The target is a TIGR01777 family protein from Bacteroidota.

Target sequence: MSSKILITGGSGLIGMRLSEMLIDQGYEVAHLSRNPDKVSTYKTFKWDVKEGSIDENAITYADYVINLAGASVAEEKWTDERKKEIINSRVETASLLYRSLKDANHHVKGFISASAIGIYGDSGDQLMSEESTYADDFLAEVCKAWEAAVWQVHDLNIRTVIFRLGIVLSDKGGALPQMAKPVKMMAGAPLGSGKQYMSWIHIDDVCRLFVKAIEDPQFEGVYNAVSPHPVTNKEFTRELAEAMKRPLVLPKVPAFAINWMMGEMSEVILASQRVSANKLIHTGFTFEYNYLEEALESFYEKED

Starting minibinder sequence: SEEEFKKVVEKARELAKKEGNPELFTAIVFSFYFFNFNGNKPLDLLPSDLDPDMTAEEVVEAFKKGRR

The predicted pose of the binder on its target:
Amino acid sequence: MSSKILITGGSGLIGMRLSEMLIDQGYEVAHLSRNPDKVSTYKTFKWDVKEGSIDENAITYADYVINLAGASVAEEKWTDERKKEIINSRVETASLLYRSLKDANHHVKGFISASAIGIYGDSGDQLMSEESTYADDFLAEVCKAWEAAVWQVHDLNIRTVIFRLGIVLSDKGGALPQMAKPVKMMAGAPLGSGKQYMSWIHIDDVCRLFVKAIEDPQFEGVYNAVSPHPVTNKEFTRELAEAMKRPLVLPKVPAFAINWMMGEMSEVILASQRVSANKLIHTGFTFEYNYLEEALESFYEKED
Amino acid sequence: SEEEFKKVVEKARELAKKEGNPELFTAIVFSFYFFNFNGNKPLDLLPSDLDPDMTAEEVVEAFKKGRR
Repeated sequence: MSSKILITGGSGLIGMRLSEMLIDQGYEVAHLSRNPDKVSTYKTFKWDVKEGSIDENAITYADYVINLAGASVAEEKWTDERKKEIINSRVETASLLYRSLKDANHHVKGFISASAIGIYGDSGDQLMSEESTYADDFLAEVCKAWEAAVWQVHDLNIRTVIFRLGIVLSDKGGALPQMAKPVKMMAGAPLGSGKQYMSWIHIDDVCRLFVKAIEDPQFEGVYNAVSPHPVTNKEFTRELAEAMKRPLVLPKVPAFAINWMMGEMSEVILASQRVSANKLIHTGFTFEYNYLEEALESFYEKED
Repeated sequence: SEEEFKKVVEKARELAKKEGNPELFTAIVFSFYFFNFNGNKPLDLLPSDLDPDMTAEEVVEAFKKGRR
């Protein structure tokens, strides 16, 4: 019998691609959904995080749980209300899964959750490992609370894996389409000093990593999920423009202008995060996309 | 908002003049547009279509006309 994978956040960017990859490899996939009656390619179970309810059949179905759910960090301005939603959608989701597993006869062999390198904050040029100090800004607090909620599952003697995702590259969502829009209009420019590091990872490598963590019981604990070759914002902008066959004709946008335009959210763009993939590499995991150029070509080489 | 956009244009003009770099005007204005008007519609407007001598109203109108 093929393993049964239960995914939270399955309709999101990573969730959809991961679900495709899992099905292609012979896994059974189900999603947790607030609205299970919608037409879907995938088996769905109902849950309502705000009311603290989950279809118990989801818990008894699962051999593995993949936790990707959480409100978008960058789609709306960071009002006090939005900040609460960003935190609560992650903490309450993970806590509901923990309580449901604690109270049920389940056979879950692994619980694999997303987190983010935002936990490291703006760390300059320092190469950050999983052992590095956490920051105290809003995004770091989100990640710390999220990981604490997820790690409760480990106390149930379930193999628990946390992937601190870098900037996930996809032409279908996330940061890359937003950065590509000005570049396509010949209006691309480095942001801030352009020296801030961007630790990225191709979406297919993210999904291959989640599959690897399902299959390989040596995965346990926390891993940075990033390409081994982070780049500066200036390098990213240049390579993106090259992949899109567009010139860069504008000067960098000063940090104070970005701060003025975005307020606290400017940290999403201006923070420097140079993150090490060494722990991941030592597991034997191999990346399909080691360098930014080849990753960007996979999305944009057919452009124009 | 449209009012915020006009303020950004005026500030970008001041900064570009202070720095002696008219391209800085264009860089700031386009960045503001893409950060705050994250629409799905294509934009038919190029950096060469802007200059610091345009009024804030003219700039906003150019972006409105450039959205399809």

All structures and outcomes here are computed predictions, not laboratory measurements.

## Variant 1

Q: Binder Phe30 rests on target Ala187 and Phe32 on Met261, while Leu46 grazes Met185 and Met186. Would F30L+F32M+L46T bind any differently from the template, meaning the best design so far?

A: Yes, more weakly, the prediction says. No reliable placement on the target emerges, so contacts cannot explain the loss. The starting design remains the template.

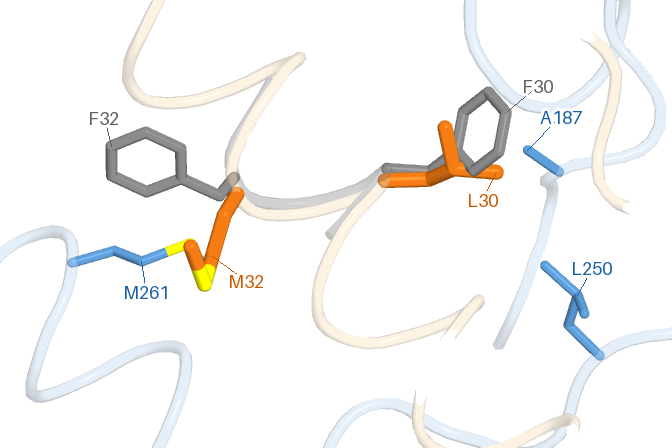
F30L+F32M near target Ala187, Leu250 and Met261, with old side chains gray, new ones orange and target residues blue. Throughout, dashed lines are the polar contacts of just the one model drawn; only those that persist from model to model count as bonds in the text.

## Variant 2

Q: In the binder's second helix, Phe34 lies against target Lys181, Pro182 and Met185, and Asn36 brushes Met261. Briefly: F34M+N36Y and binding?

A: Predicted binding suffers greatly, and the pose is uncertain. Methionine may cover this patch less well than a flat ring, or tyrosine may crowd position 36.

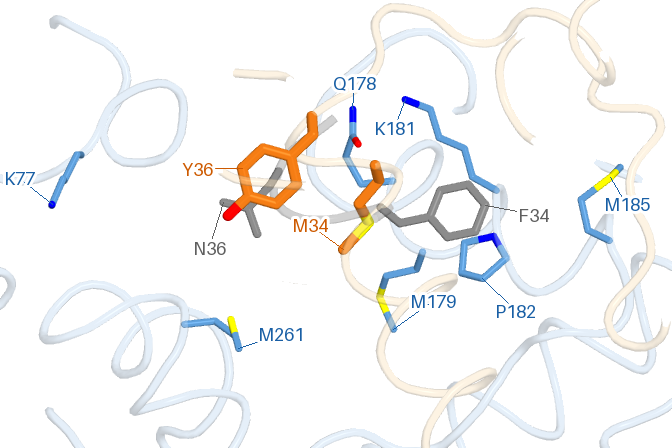
F34M+N36Y near target Lys181, Pro182, Met185 and Met261.

## Variant 3

Q: Binder Leu24 meets target Pro251 and Pro254, Phe35 meets Leu191, Met261, Met262 and Ile269, and Asn36 skims Met261. Does L24F+F35Y+N36L impair binding?

A: Yes, modelled binding is severely impaired, with no dependable pose. One possible cost is putting tyrosine's hydroxyl among nonpolar side chains.

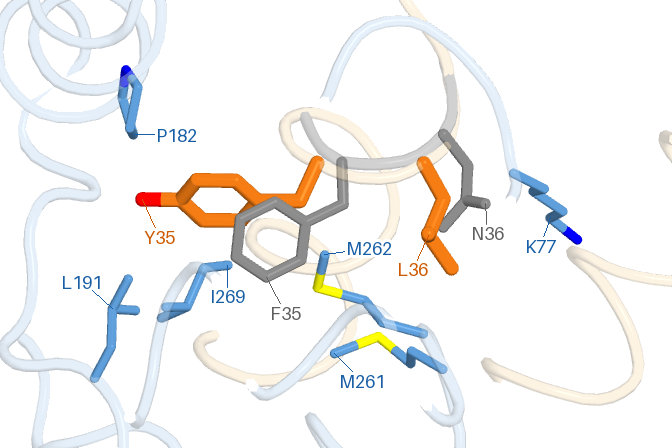
F35Y+N36L near target Leu191, Met261, Met262 and Ile269.

## Variant 4

Q: Binder Ala27 sits against target Leu250 and Pro251, Phe34 covers the Pro182 patch, and Asn36 grazes Met261. Would A27E+F34L+N36Q change binding?

A: Yes, it is expected to be far weaker. The new contacts are unclear, but a charged glutamate probably fits poorly in alanine's nonpolar niche.

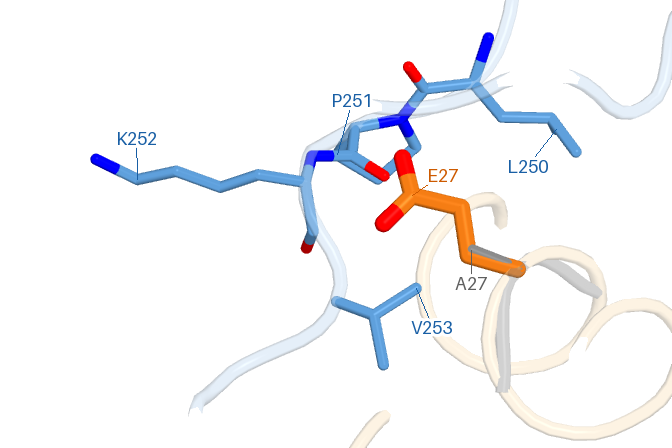
A27E, laid onto the template's pose, near target Leu250 and Pro251.

## Variant 5

Q: Binder Glu23 touches target Pro251, and Phe30 touches Ala187. What does E23Y+F30I do to binding?

A: It lowers predicted binding and leaves the placement unresolved. As in variant 1, losing the Phe30 ring may matter, though neither variant isolates it.

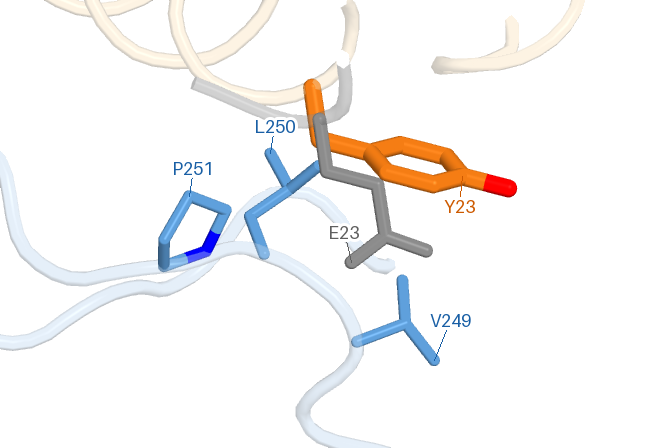
E23Y near target Val249, Leu250 and Pro251.

## Variant 6

Q: Lys11, in the binder's first helix, leans on target Trp260, and binder Phe32 on Met261. Does K11A+F32I impair binding?

A: Yes, computed binding falls sharply, and no convincing pose appears. Alanine lacks lysine's reach, and isoleucine lacks an aromatic face for methionine's sulfur, so either could contribute.

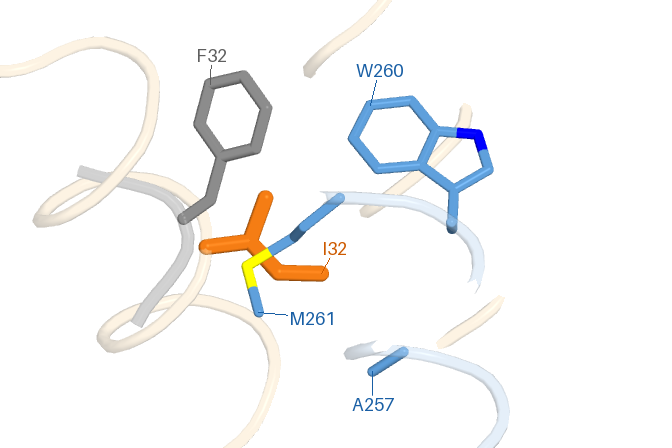
F32I near target Ala257, Trp260 and Met261.

## Variant 7

Q: Binder Val8 contacts target Trp260, Phe30 contacts Ala187, and Phe34 spans Lys181, Pro182 and Met185. Would V8L+F30L+F34A bind differently from the template?

A: Yes, far more weakly in the prediction. The arrangement is uncertain, but removing two rings from successive helical turns likely strips away useful hydrophobic surface.

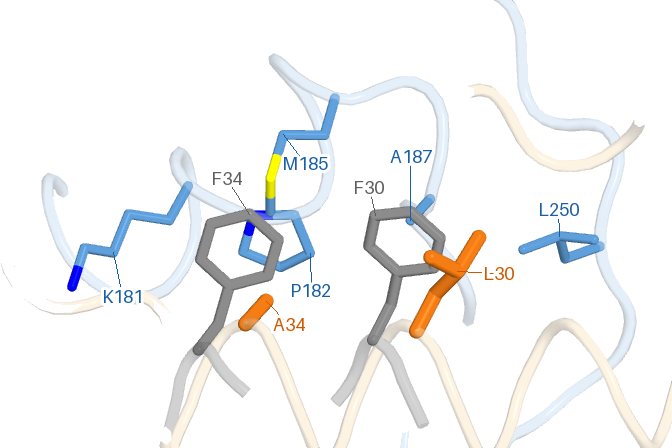
F30L+F34A near target Lys181, Pro182, Met185 and Ala187.

## Variant 8

Q: Binder Phe35 nestles among target Leu191, Met261, Met262 and Ile269, while Lys41, in a binder loop, has no lasting contact. Briefly: F35L+K41E and binding?

A: Predicted binding improves, and this becomes the template. Leu35 keeps only Met262 and Ile269, and Glu41 finds no steady partner. Leucine may fit more comfortably, or the charge reversal may suit the target's lysines at a distance; the contacts do not settle it.

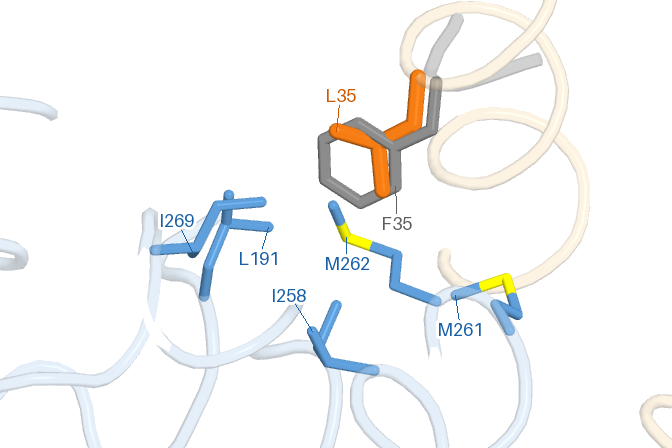
F35L near target Leu191, Met261, Met262 and Ile269.

## Variant 9

Q: Binder Leu24 now rests on target Pro254, and Ile28 on Ala257. Does L24F+I28V impair binding?

A: Yes, modelled binding is impaired. Phe24 reaches both Pro251 and Pro254, but Val28 only skims Val253, Pro254, Ala257 and Met261. The shorter side chain may loosen the packing.

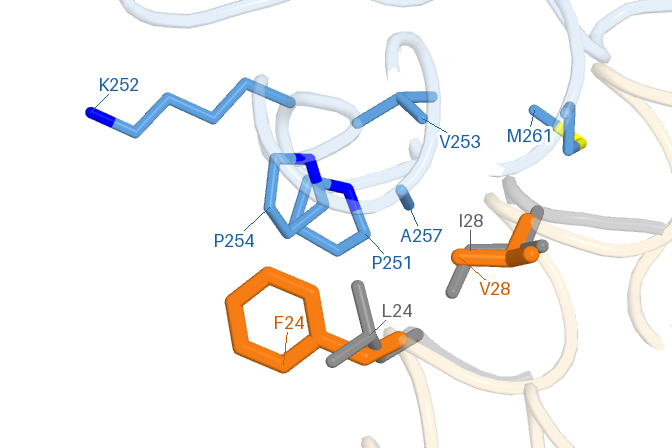
L24F+I28V near target Pro251, Pro254 and Ala257.

## Variant 10

Q: Binder Glu23 meets target Pro251, Phe32 meets Met261, and Pro42 has no regular partner. Would E23K+F32Y+P42D bind any differently?

A: Yes, it is predicted to bind more strongly, and becomes the template. Lys23 and Tyr32 keep the same partners, while Asp42 just reaches target Lys184. Opposite charges there may help, and tyrosine preserves the ring against Met261, but no replacement can claim the gain alone.

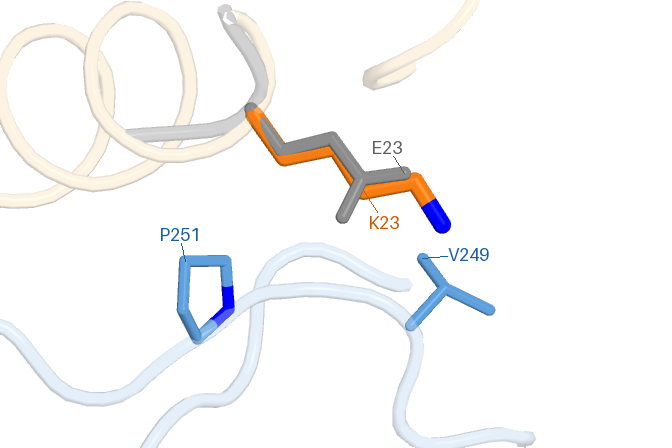
E23K near target Val249 and Pro251.

## Variant 11

Q: Binder Ser31 touches target Val253, while Phe37 in the loop and Ala62 in the third helix make no steady target contact. What does S31A+F37M+A62L do to binding?

A: It improves computed binding, and all three replacements carry forward. Ala31 touches both Val253 and Met261, while Met37 and Leu62 still lack steady partners. Elsewhere, binder Asn38 gains a hydrogen bond to target Lys181, and Leu43 leaves Met185. Alanine plausibly suits the helix and its oily surroundings better than serine, though it is not tested alone.

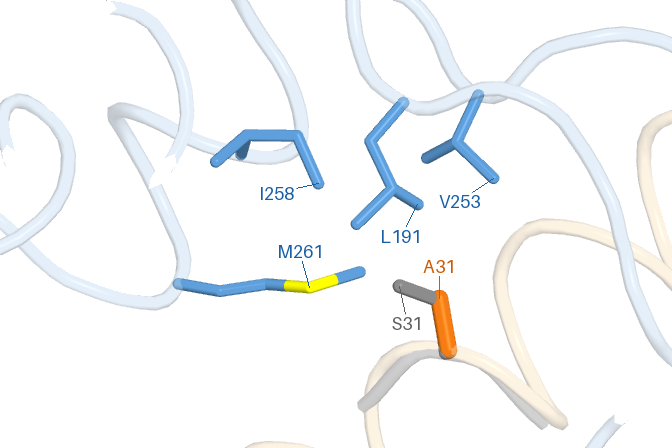
S31A near target Val253 and Met261.

## Variant 12

Q: Binder Lys23 touches target Pro251, Phe34 covers Lys181, Pro182 and Met185, and Asp42 now forms a salt bridge with Lys184. Does K23E+F34L+D42N impair binding?

A: Yes, predicted binding drops steeply. Glu23 keeps Pro251, but Leu34 loses Lys181 and neutral Asn42 loses the salt bridge. Binder Asn38 also releases Lys181 and Leu24 releases Pro251, although Leu43 regains Met185. Letting go of both target lysines is a likely cause.

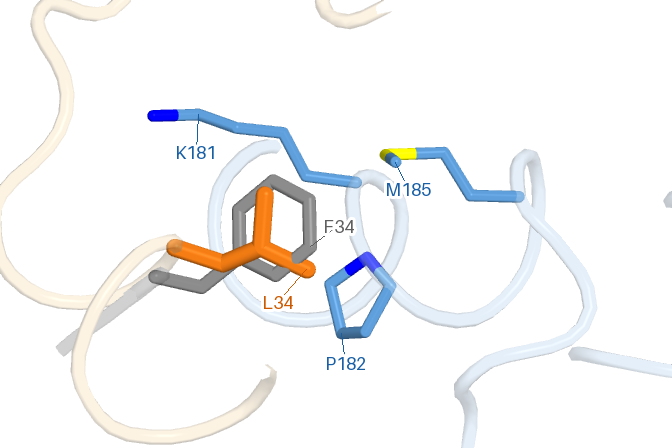
F34L near target Lys181, Pro182 and Met185.

## Variant 13

Q: Binder Lys7 and Val8 lightly touch target Trp260, and Leu46 grazes Met185 and Met186. Would K7P+V8A+L46M change binding?

A: Yes, it is expected to weaken. Pro7 has no steady contact, yet Ala8 settles on Trp260 and Met46 on Met186. Binder Leu15 also gains target Ala257 and Trp260, and Glu19 gains Phe256. These additions do not explain the loss; proline may disturb the first helix.

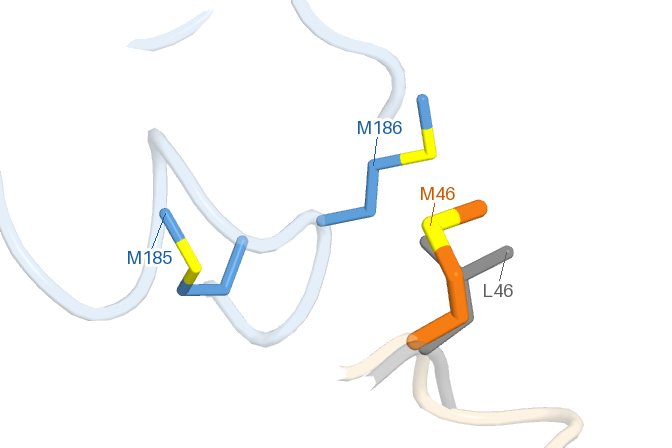
L46M near target Met185 and Met186.

## Variant 14

Q: Binder Leu24 meets target Pro251 and Pro254, Phe34 meets Lys181, Pro182 and Met185, and Leu35 meets Ile269. Briefly: L24Y+F34Q+L35W and binding?

A: Modelled binding is much poorer. Tyr24 keeps both prolines, Trp35 touches target Gln178 as well as Ile269, and binder Leu43 regains Met185, but Gln34 retains only Pro182. A polar amide probably substitutes badly for the ring, and tryptophan may be too bulky.

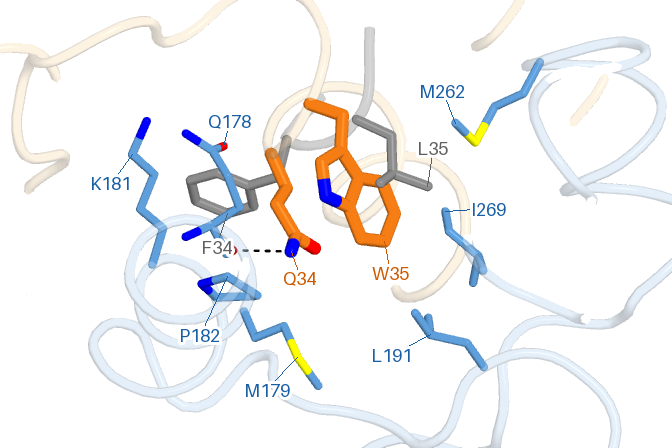
F34Q+L35W near target Gln178, Lys181, Pro182 and Ile269.

## Variant 15

Q: Binder Leu24 lies on target Pro251 and Pro254, Tyr32 lies on Met261, and Asn36 hydrogen-bonds to that methionine's backbone. Does L24M+Y32W+N36Q impair binding?

A: Yes, predicted binding is greatly impaired. Met24 keeps only Pro254, Trp32 stays on Met261, and Gln36 merely brushes it. Binder Asn38 also loses its bond to Lys181. Glutamine may be too long to preserve the backbone hydrogen bond, though the other replacements could contribute.

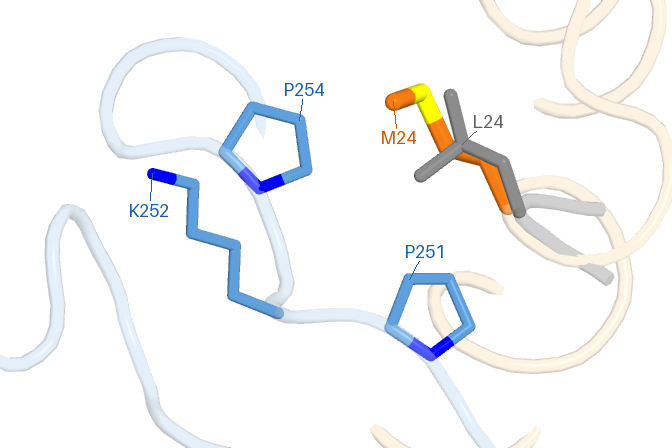
L24M near target Pro251, Lys252 and Pro254.

## What the predictions favor

The best design is variant 11, which carries E23K+S31A+F32Y+F35L+F37M+K41E+P42D+A62L and is predicted to bind far better than the start.

Final sequence: SEEEFKKVVEKARELAKKEGNPKLFTAIVFAYYFLNMNGNEDLDLLPSDLDPDMTAEEVVELFKKGRR

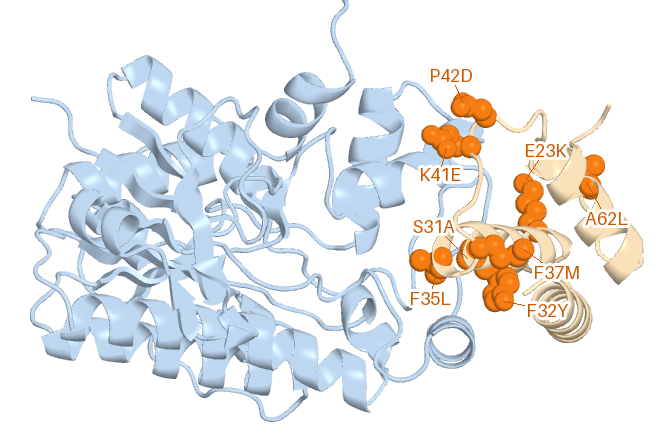
The final complex, with the target pale blue, the binder pale orange and side chains that differ from the start as orange spheres.

The predictions favor a largely hydrophobic helix laid across the target's prolines and methionines. Because replacements always come in groups, each position's preference is an inference. The binder does best with small alanines at 27 and 31, against target Leu250, Pro251 and Val253, and with aliphatic Leu24 and Ile28 by Pro254 and Leu35 by Ile269. Rings are favored at Phe30 and Phe34, around target Met185, as is phenylalanine or tyrosine at 32, against Met261.

Polar contacts complete the interface: binder Asn36 bonds to the backbone of target Met261, Asn38 to Lys181 and Asp42 to Lys184, with Glu41 lying against both lysines.

The predictions argue most consistently against replacing Phe34 or Asn36, since every variant that does so fares far worse. They also disfavor variants with a charge at 27, a larger ring at 35, a replacement for Leu24 or Phe30, or a proline in the first helix.